Student: The target is phosphoribosyl-AMP cyclohydrolase from Bacillota, with this sequence: MSNITEKEIQEAQNAWGNAIIEIGNRYRNQEDYQAYTKEVVPTLYAFGERDVLFKPTRASVVPFRTNLDEALSYFAGSGVVAEDVGFALQLWHNIRFENFKVIHDGNTAFAMGHYFFTDYNSYDELKVEYTMGYYRNEEGALKLFVHHSSFPFVPNN

The starting minibinder has this sequence: DREEYIAQDSLLWKIVIVVRIQPGASADEVIERITRNMTPEEAKRLLDTLLKIAEAVKGFGEYGKLIEAYKKAMERRYEELLRAAQ

Predicted complex (target, then binder):
């Protein structure tokens, strides 16, 4: 077992953000973004390696996505889950992470904090809260096995 | 049509986000923000999407009137983008 470093977590988070932006780029360019999503999401999440707990930000009817097909639907709007429009297809210019706290436990680590999604068009920054649990797999790669994402609570709405 | 559903719902979602960030924004302000960095071709596709929504909700009272205001703002914005591209 090797300890997961904060640098490795930041690199994995950046890879996640870059993947979301790239799905959107392919969608905007009329390329096969579904095929890319099927290829990239397994490099980010531990689906098929261990159980994954995933509660994405923009899901209301089926909030818990614990298999690959449901996660793909969330990101790219495949239709496996009917409510999904594809979070990545909204188009993001930049995704920036600010870890508030990281907890290390053996070959796992958990980061919680904010990520900031810059809209491709308006340049408005959307602030979102996360808890991300990473583990190091047999090949040495960090993959998400816990991902909970939510908008900040807004009182009086 | 799944592609049409995605286009319509995503547009409505962008409008909702802008209204939450800037309460009281006019229809023109909302449309300007969601169409920044768009080519005229991209804006035309967005206008076509909004026209379909507006027709679908025609006669739905205050919601229909609100969507009509966004449609008119989008028509003005599209004309602006066309002129800027010349």
């Amino acid at each position: 077992m090797s300890n997961i470093t904060e640098k490795e977590i930041q690199e994995a988070q950046n890879a996640w953000g870059n993947a979301i932006i790239e799905i959107g780029n392919r969608y905007r360019n009329q390329e096969d973004y579904q095929a890319y999503t099927k290829e990239v999401v397994p490099t980010l999440y531990a689906f098929g390696e261990r159980d994954v707990l995933f509660k994405p930000t923009r899901a209301s009817v089926v909030p818990f996505r614990t298999n690959l097909d449901e996660a793909l639907s969330y990101f790219a709007g495949s239709g496996v889950v009917a409510e999904d429009v594809g979070f990545a297809l909204q188009l993001w210019h930049n995704i920036r992470f600010e870890n508030f706290k990281v907890i290390h436990d053996g070959n796992t680590a958990f980061a919680m904090g904010h990520y900031f999604f810059t809209d491709y068009n308006s340049y408005d920054e959307l602030k979102v809260e996360y808890t991300m649990g990473y583990y190091r797999n047999e090949e040495g790669a960090l993959k998400l096995f816990v991902h909970h994402s939510s908008f900040p609570f807004v009182p009086n709405n | 049509d799944r592609e049409e559903y995605i286009a319509q719902d995503s547009l409505l979602w962008k409008i909702v986000i802008v209204v939450r960030i800037q309460p009281g924004a006019s229809a023109d302000e909302v449309i300007e923000r969601i169409t920044r960095n768009m080519t005229p071709e991209e804006a035309k596709r967005l206008l076509d999407t909004l026209l379909k929504i507006a027709e679908a909700v025609k006669g739905f009272g205050e919601y229909g009137k609100l969507i009509e205001a966004y449609k008119k703002a989008m028509e003005r914005r599209y004309e602006e983008l066309l002129r800027a591209a010349q």

All structures and effects on binding here come from predictions of the complex, not from measurements.

Does Ile6Tyr in the binder hurt binding?

Tutor: Yes, it is predicted to hurt. Ile6, in the binder's first helix, rests against the target's Val85. With tyrosine there, the binder cannot be placed reliably. The larger ring may fit this hydrophobic contact poorly, but that is an inference.

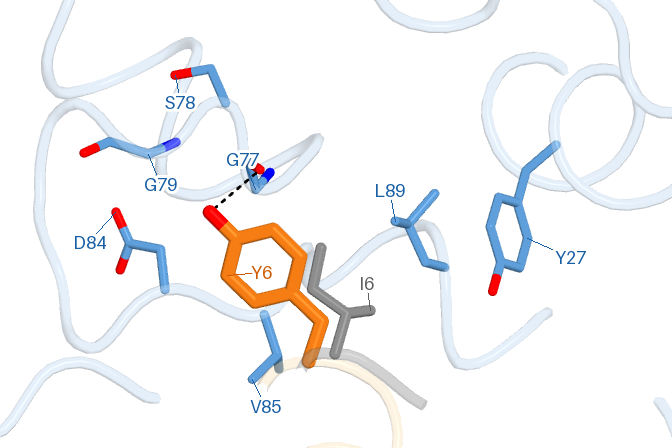
Ile6Tyr, with the old side chain gray, the new one orange and target residues blue, including Gly79, Asp84 and Val85. These views use one predicted model apiece and draw its polar contacts as dashes; the discussion ignores those that don't recur across predictions.

Student: Is Asn37Tyr tolerated without loss of affinity?

Tutor: No, predicted affinity falls. Asn37 sits in a binder loop and only grazes the target's Tyr120, Asn121 and Tyr123. The variant's modelled complex is too uncertain to show what the tyrosine does.

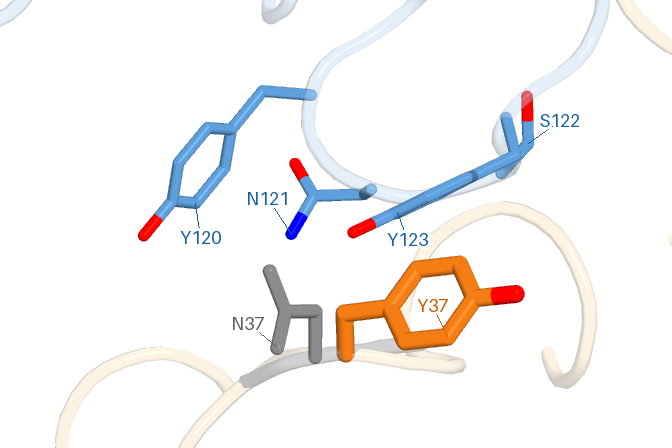
Asn37Tyr laid onto the earlier design's pose, beside target residues Tyr120, Asn121, Ser122 and Tyr123.

Student: Does Trp13Glu reduce binding to the target?

Tutor: Yes, it reduces computed binding. Trp13, in the first helix, lies against the target's Arg58, Gln90 and Phe151. Glutamate might seem a natural partner for that arginine, but no dependable arrangement emerges. Trading a broad ring for a short, charged side chain may cost too much packing.

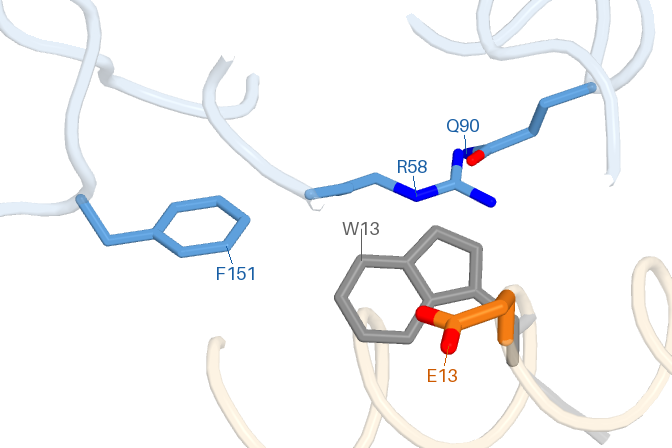
Trp13Glu with the target's Arg58, Gln90 and Phe151.

Student: Does Asn37Leu hurt binding?

Tutor: Yes, modelled binding suffers. Leucine is close to asparagine in size but lacks its polar amide, and again the binder's position is uncertain. Asparagine may suit this loop, although its faint contacts with the target do not explain the loss.

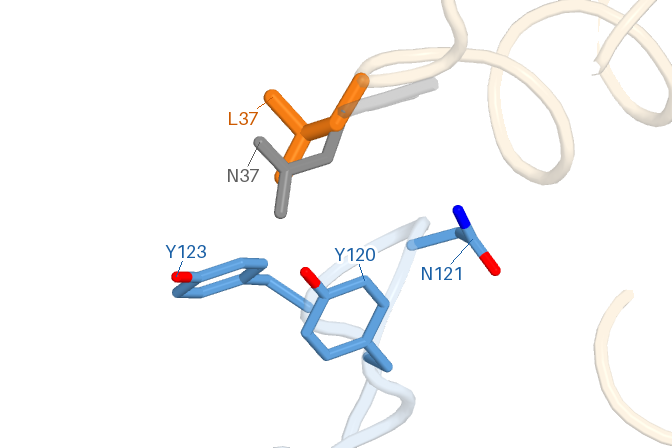
Asn37Leu with the target's Tyr120, Asn121 and Tyr123.

Student: Is Val16Glu tolerated?

Tutor: Yes, and predicted affinity even improves, so this variant becomes the working design. Neither residue at this first-helix position keeps a consistent contact with the target. Elsewhere, the binder's Ser10 gains a hydrogen bond to the target's Gln90, so the benefit may be indirect.

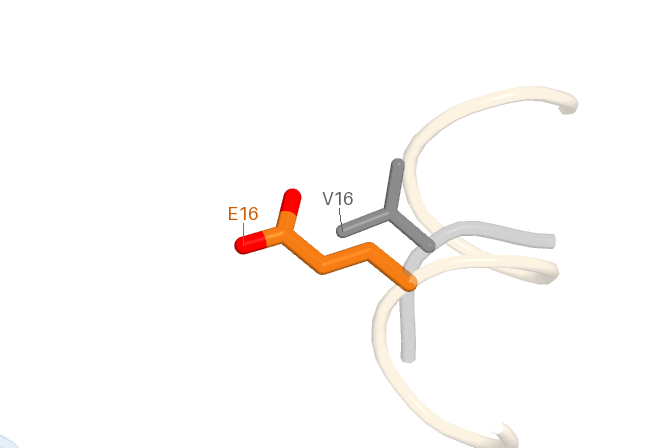
Val16Glu, with no target residue close enough to be drawn.

Student: Does Gln22Tyr reduce binding?

Tutor: No, it greatly increases predicted binding and is carried forward. Gln22, in the loop after the first helix, has no lasting partner on the target. Tyrosine both lies against the target's Asp124 and hydrogen-bonds to it. Its rigid ring and polar tip probably supply reach and contact surface that glutamine lacks. The gain comes even though the binder's Arg2 stops touching the target's Gly79.

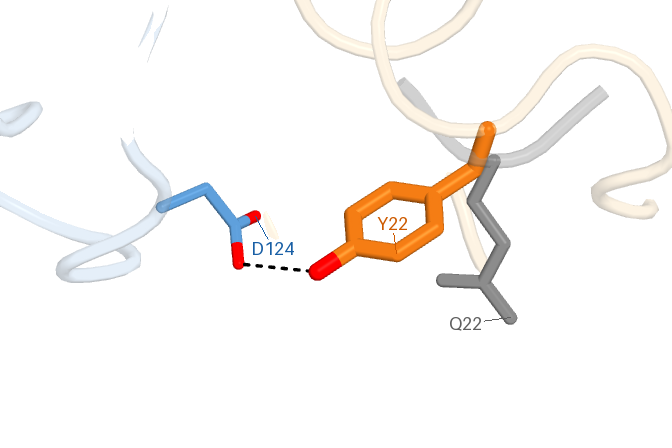
Gln22Tyr with the target's Asp124.

Student: Does Ser10Asn hurt binding?

Tutor: No, computed binding is essentially unchanged, and the working design keeps serine. This first-helix position trades its hydrogen bond to the target's Gln90 for one to Arg58, plus packing against Val85. The binder's Arg2 regains target Gly79 but loses a hydrogen bond to the Ala82 backbone. Binder Glu42 gains a salt bridge to target Arg28, while binder Tyr5 loses packing against target Glu83. These exchanges seem to cancel.

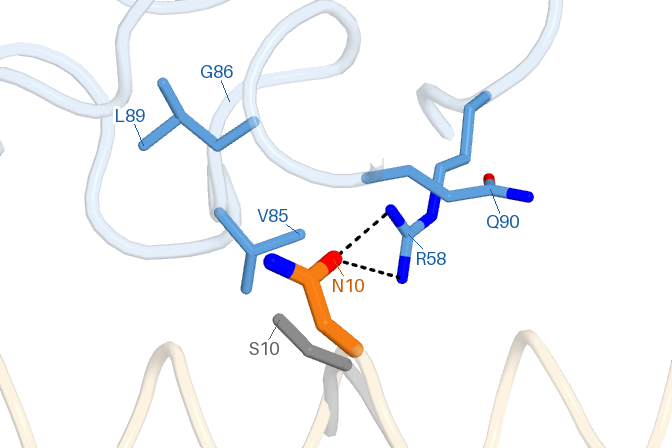
Ser10Asn with target residues including Arg58, Val85 and Gln90.

Student: Is Asn37Tyr tolerated in the present working design?

Tutor: No, affinity is again predicted to drop. By now Asn37 hydrogen-bonds to the backbone of the target's Asn121. Tyrosine replaces that bond with packing against Asn121, Ser122 and Tyr123. The neighbouring binder residue, Arg36, also loses its backbone hydrogen bond to Asn121 and its packing against Ser122. Added surface apparently cannot make up for these polar links.

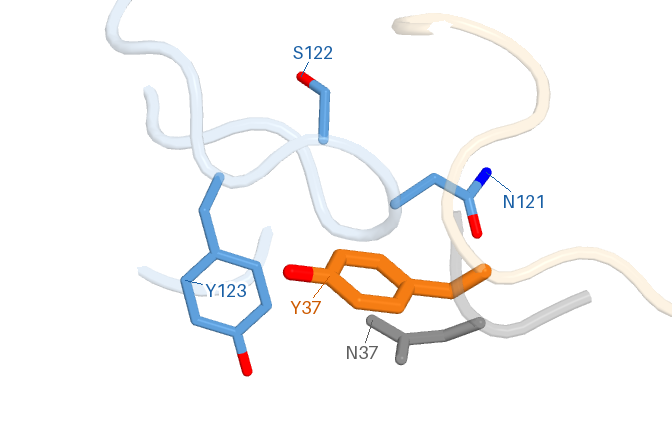
Asn37Tyr with the target's Asn121, Ser122 and Tyr123.

Student: Does Trp13Tyr reduce binding?

Tutor: Yes, binding is expected to weaken. Tyrosine keeps tryptophan's contacts with the target's Arg58 and Gln90 but no longer reaches Phe151. The smaller ring seems to give up packing without adding anything in return.

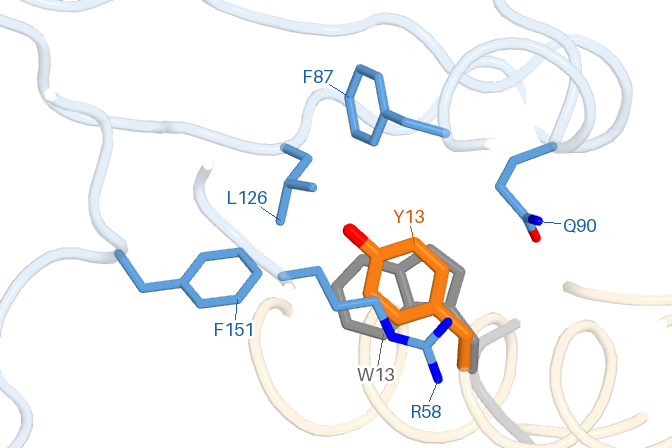
Trp13Tyr with target residues including Arg58, Gln90 and Phe151.

Student: Does Asp9Val hurt binding?

Tutor: No, it is predicted to help, and it joins the working design. Asp9, in the first helix, forms a salt bridge with the target's Arg58 and touches Val85. Valine keeps only the Val85 contact, so no new interaction explains the gain. A hydrophobic neighbour may simply suit Val85 better, and a salt bridge can be worth little once its charges have to shed water.

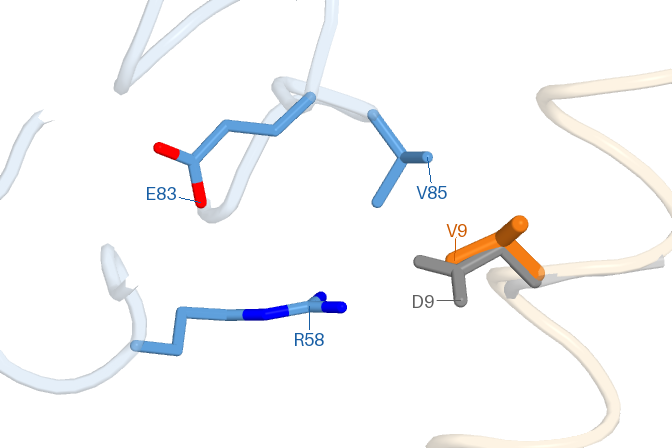
Asp9Val with the target's Arg58, Glu83 and Val85.

Student: Is Ile21Glu tolerated without loss of affinity?

Tutor: No, modelled affinity is lost. Ile21, late in the first helix, sits against the target's Leu126, whereas glutamate only brushes Asp124 and Glu125, whose like charges may repel it. The binder's Ile17, Arg20 and Arg36 also lose packing against the target's Leu126, Phe151 and Ser122, respectively. New contacts from binder Lys14 and Arg33 do not appear to compensate.

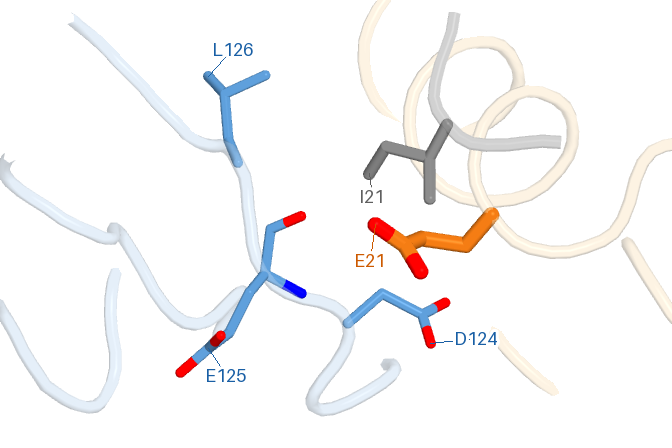
Ile21Glu with the target's Asp124, Glu125 and Leu126.

Student: Does Lys14Gln reduce binding to the target?

Tutor: Yes, predicted binding falls sharply. From the first helix, Lys14 forms a salt bridge with the target's Asp119, lies along Gln90 and hydrogen-bonds to its backbone. The shorter, neutral glutamine hardly reaches Gln90. Hydrogen bonds from binder Ser10 to target Gln90 and from the binder's Arg36 backbone to target Asn121 also disappear. Both length and positive charge probably matter here.

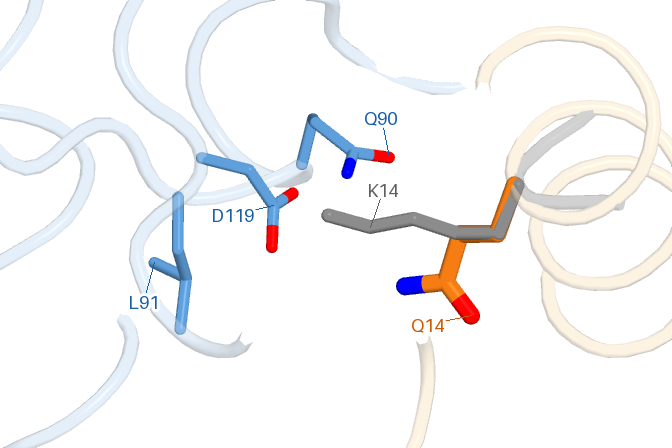
Lys14Gln with the target's Gln90, Leu91 and Asp119.

Student: Does Trp13Gln hurt binding?

Tutor: No, computed binding stays about the same, and the working design retains tryptophan. Glutamine loses the target's Phe151 but still rests against Arg58, and it hydrogen-bonds to Gln90 as the binder's Ser10 stops doing so. Reaching Phe151 from this position is therefore not essential. Glutamine's new bond may offset the lost packing, a compensation not seen with tyrosine.

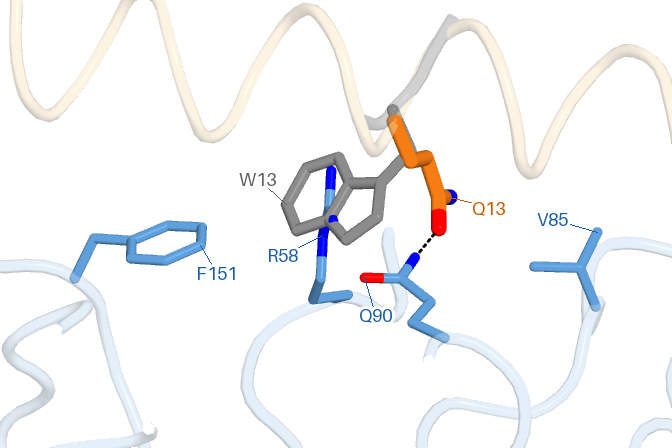
Trp13Gln with the target's Arg58, Val85, Gln90 and Phe151.

Student: Is Ile17Asp tolerated?

Tutor: Yes, and expected affinity even rises, so the change is kept. Ile17, in the first helix, contacts the target's Leu126. Aspartate preserves that contact and adds a salt bridge with Arg58 and a hydrogen bond to Gln90, which loses its bond to binder Ser10. The binder's Trp13 gains a backbone hydrogen bond to target Arg58 and packing against Val85, while binder Ile21 meets target Glu125. An acid seems better placed to engage Arg58 here than at position 9.

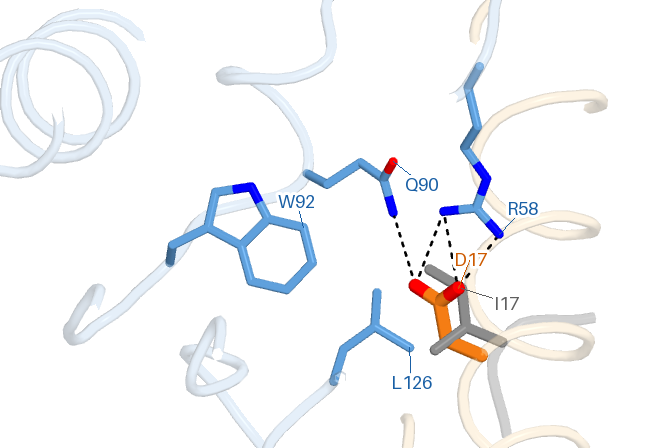
Ile17Asp with the target's Arg58, Gln90, Trp92 and Leu126.

Student: Does Arg36Pro reduce binding?

Tutor: Yes, it lowers predicted binding. In its binder loop, Arg36 hydrogen-bonds through its backbone to the target's Asn121, and it both touches Ser122 and bonds to that residue's backbone. Proline merely leans on Asn121. Its rigid ring cannot donate hydrogen bonds and may reshape the loop, which seems to outweigh new packing by the binder's Arg20 and Ile21.

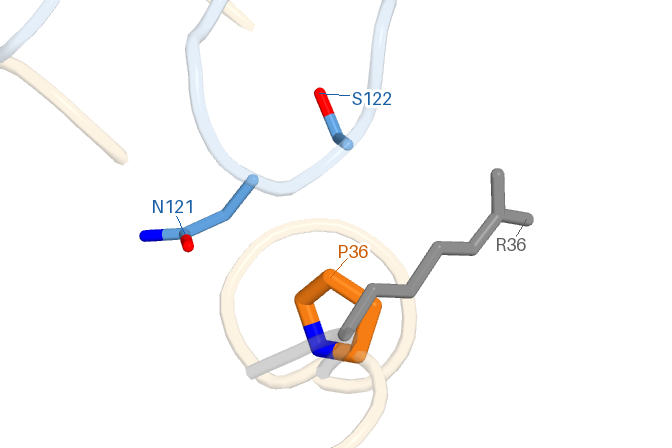
Arg36Pro with the target's Asn121 and Ser122.

Student: Which design comes out best overall?

Tutor: The one carrying Asp9Val/Val16Glu/Ile17Asp/Gln22Tyr, which is predicted to bind far better than the start, with a confidently modelled interface. Its sequence is: DREEYIAQVSLLWKIEDVVRIYPGASADEVIERITRNMTPEEAKRLLDTLLKIAEAVKGFGEYGKLIEAYKKAMERRYEELLRAAQ

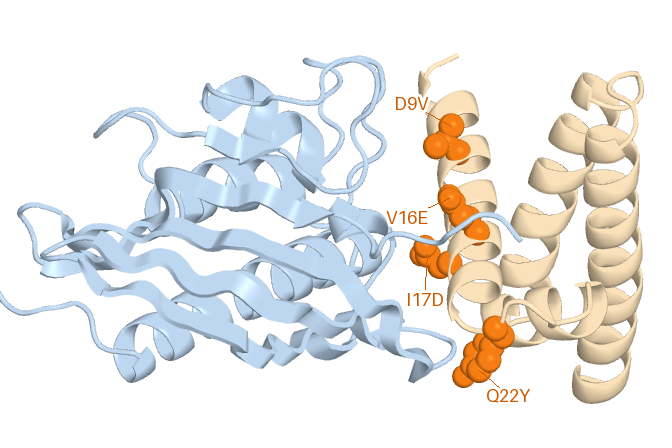
The whole final complex, with the target pale blue, the binder pale orange and the side chains that differ from the start as orange spheres.

Student: What does this target want from a binder?

Tutor: The predictions favor a first helix that matches the target patch by patch. The binder's Tyr5, Ile6, Val9 and Trp13 gather hydrophobic surface around the target's Val85, though glutamine can stand in at position 13. Further along, charge matters: binder Lys14 pairs with target Asp119, binder Asp17 pairs with target Arg58, and both hydrogen-bond to target Gln90. Position 21 does better as a hydrophobic residue against the target's Leu126, and glutamate is favored at 16 for no clear structural reason.

Beyond that helix, they favor the binder's Tyr22 against the target's Asp124, which also pairs with binder Arg33. The binder's Arg36 and Asn37 supply hydrogen bonds to the target loop at Asn121 and Ser122.

On the binder, the predictions argue against tyrosine at 6, glutamate or tyrosine at 13, glutamate at 21, proline at 36, and leucine or tyrosine at 37. Above all, they argue against giving up the long, positively charged side chain at 14.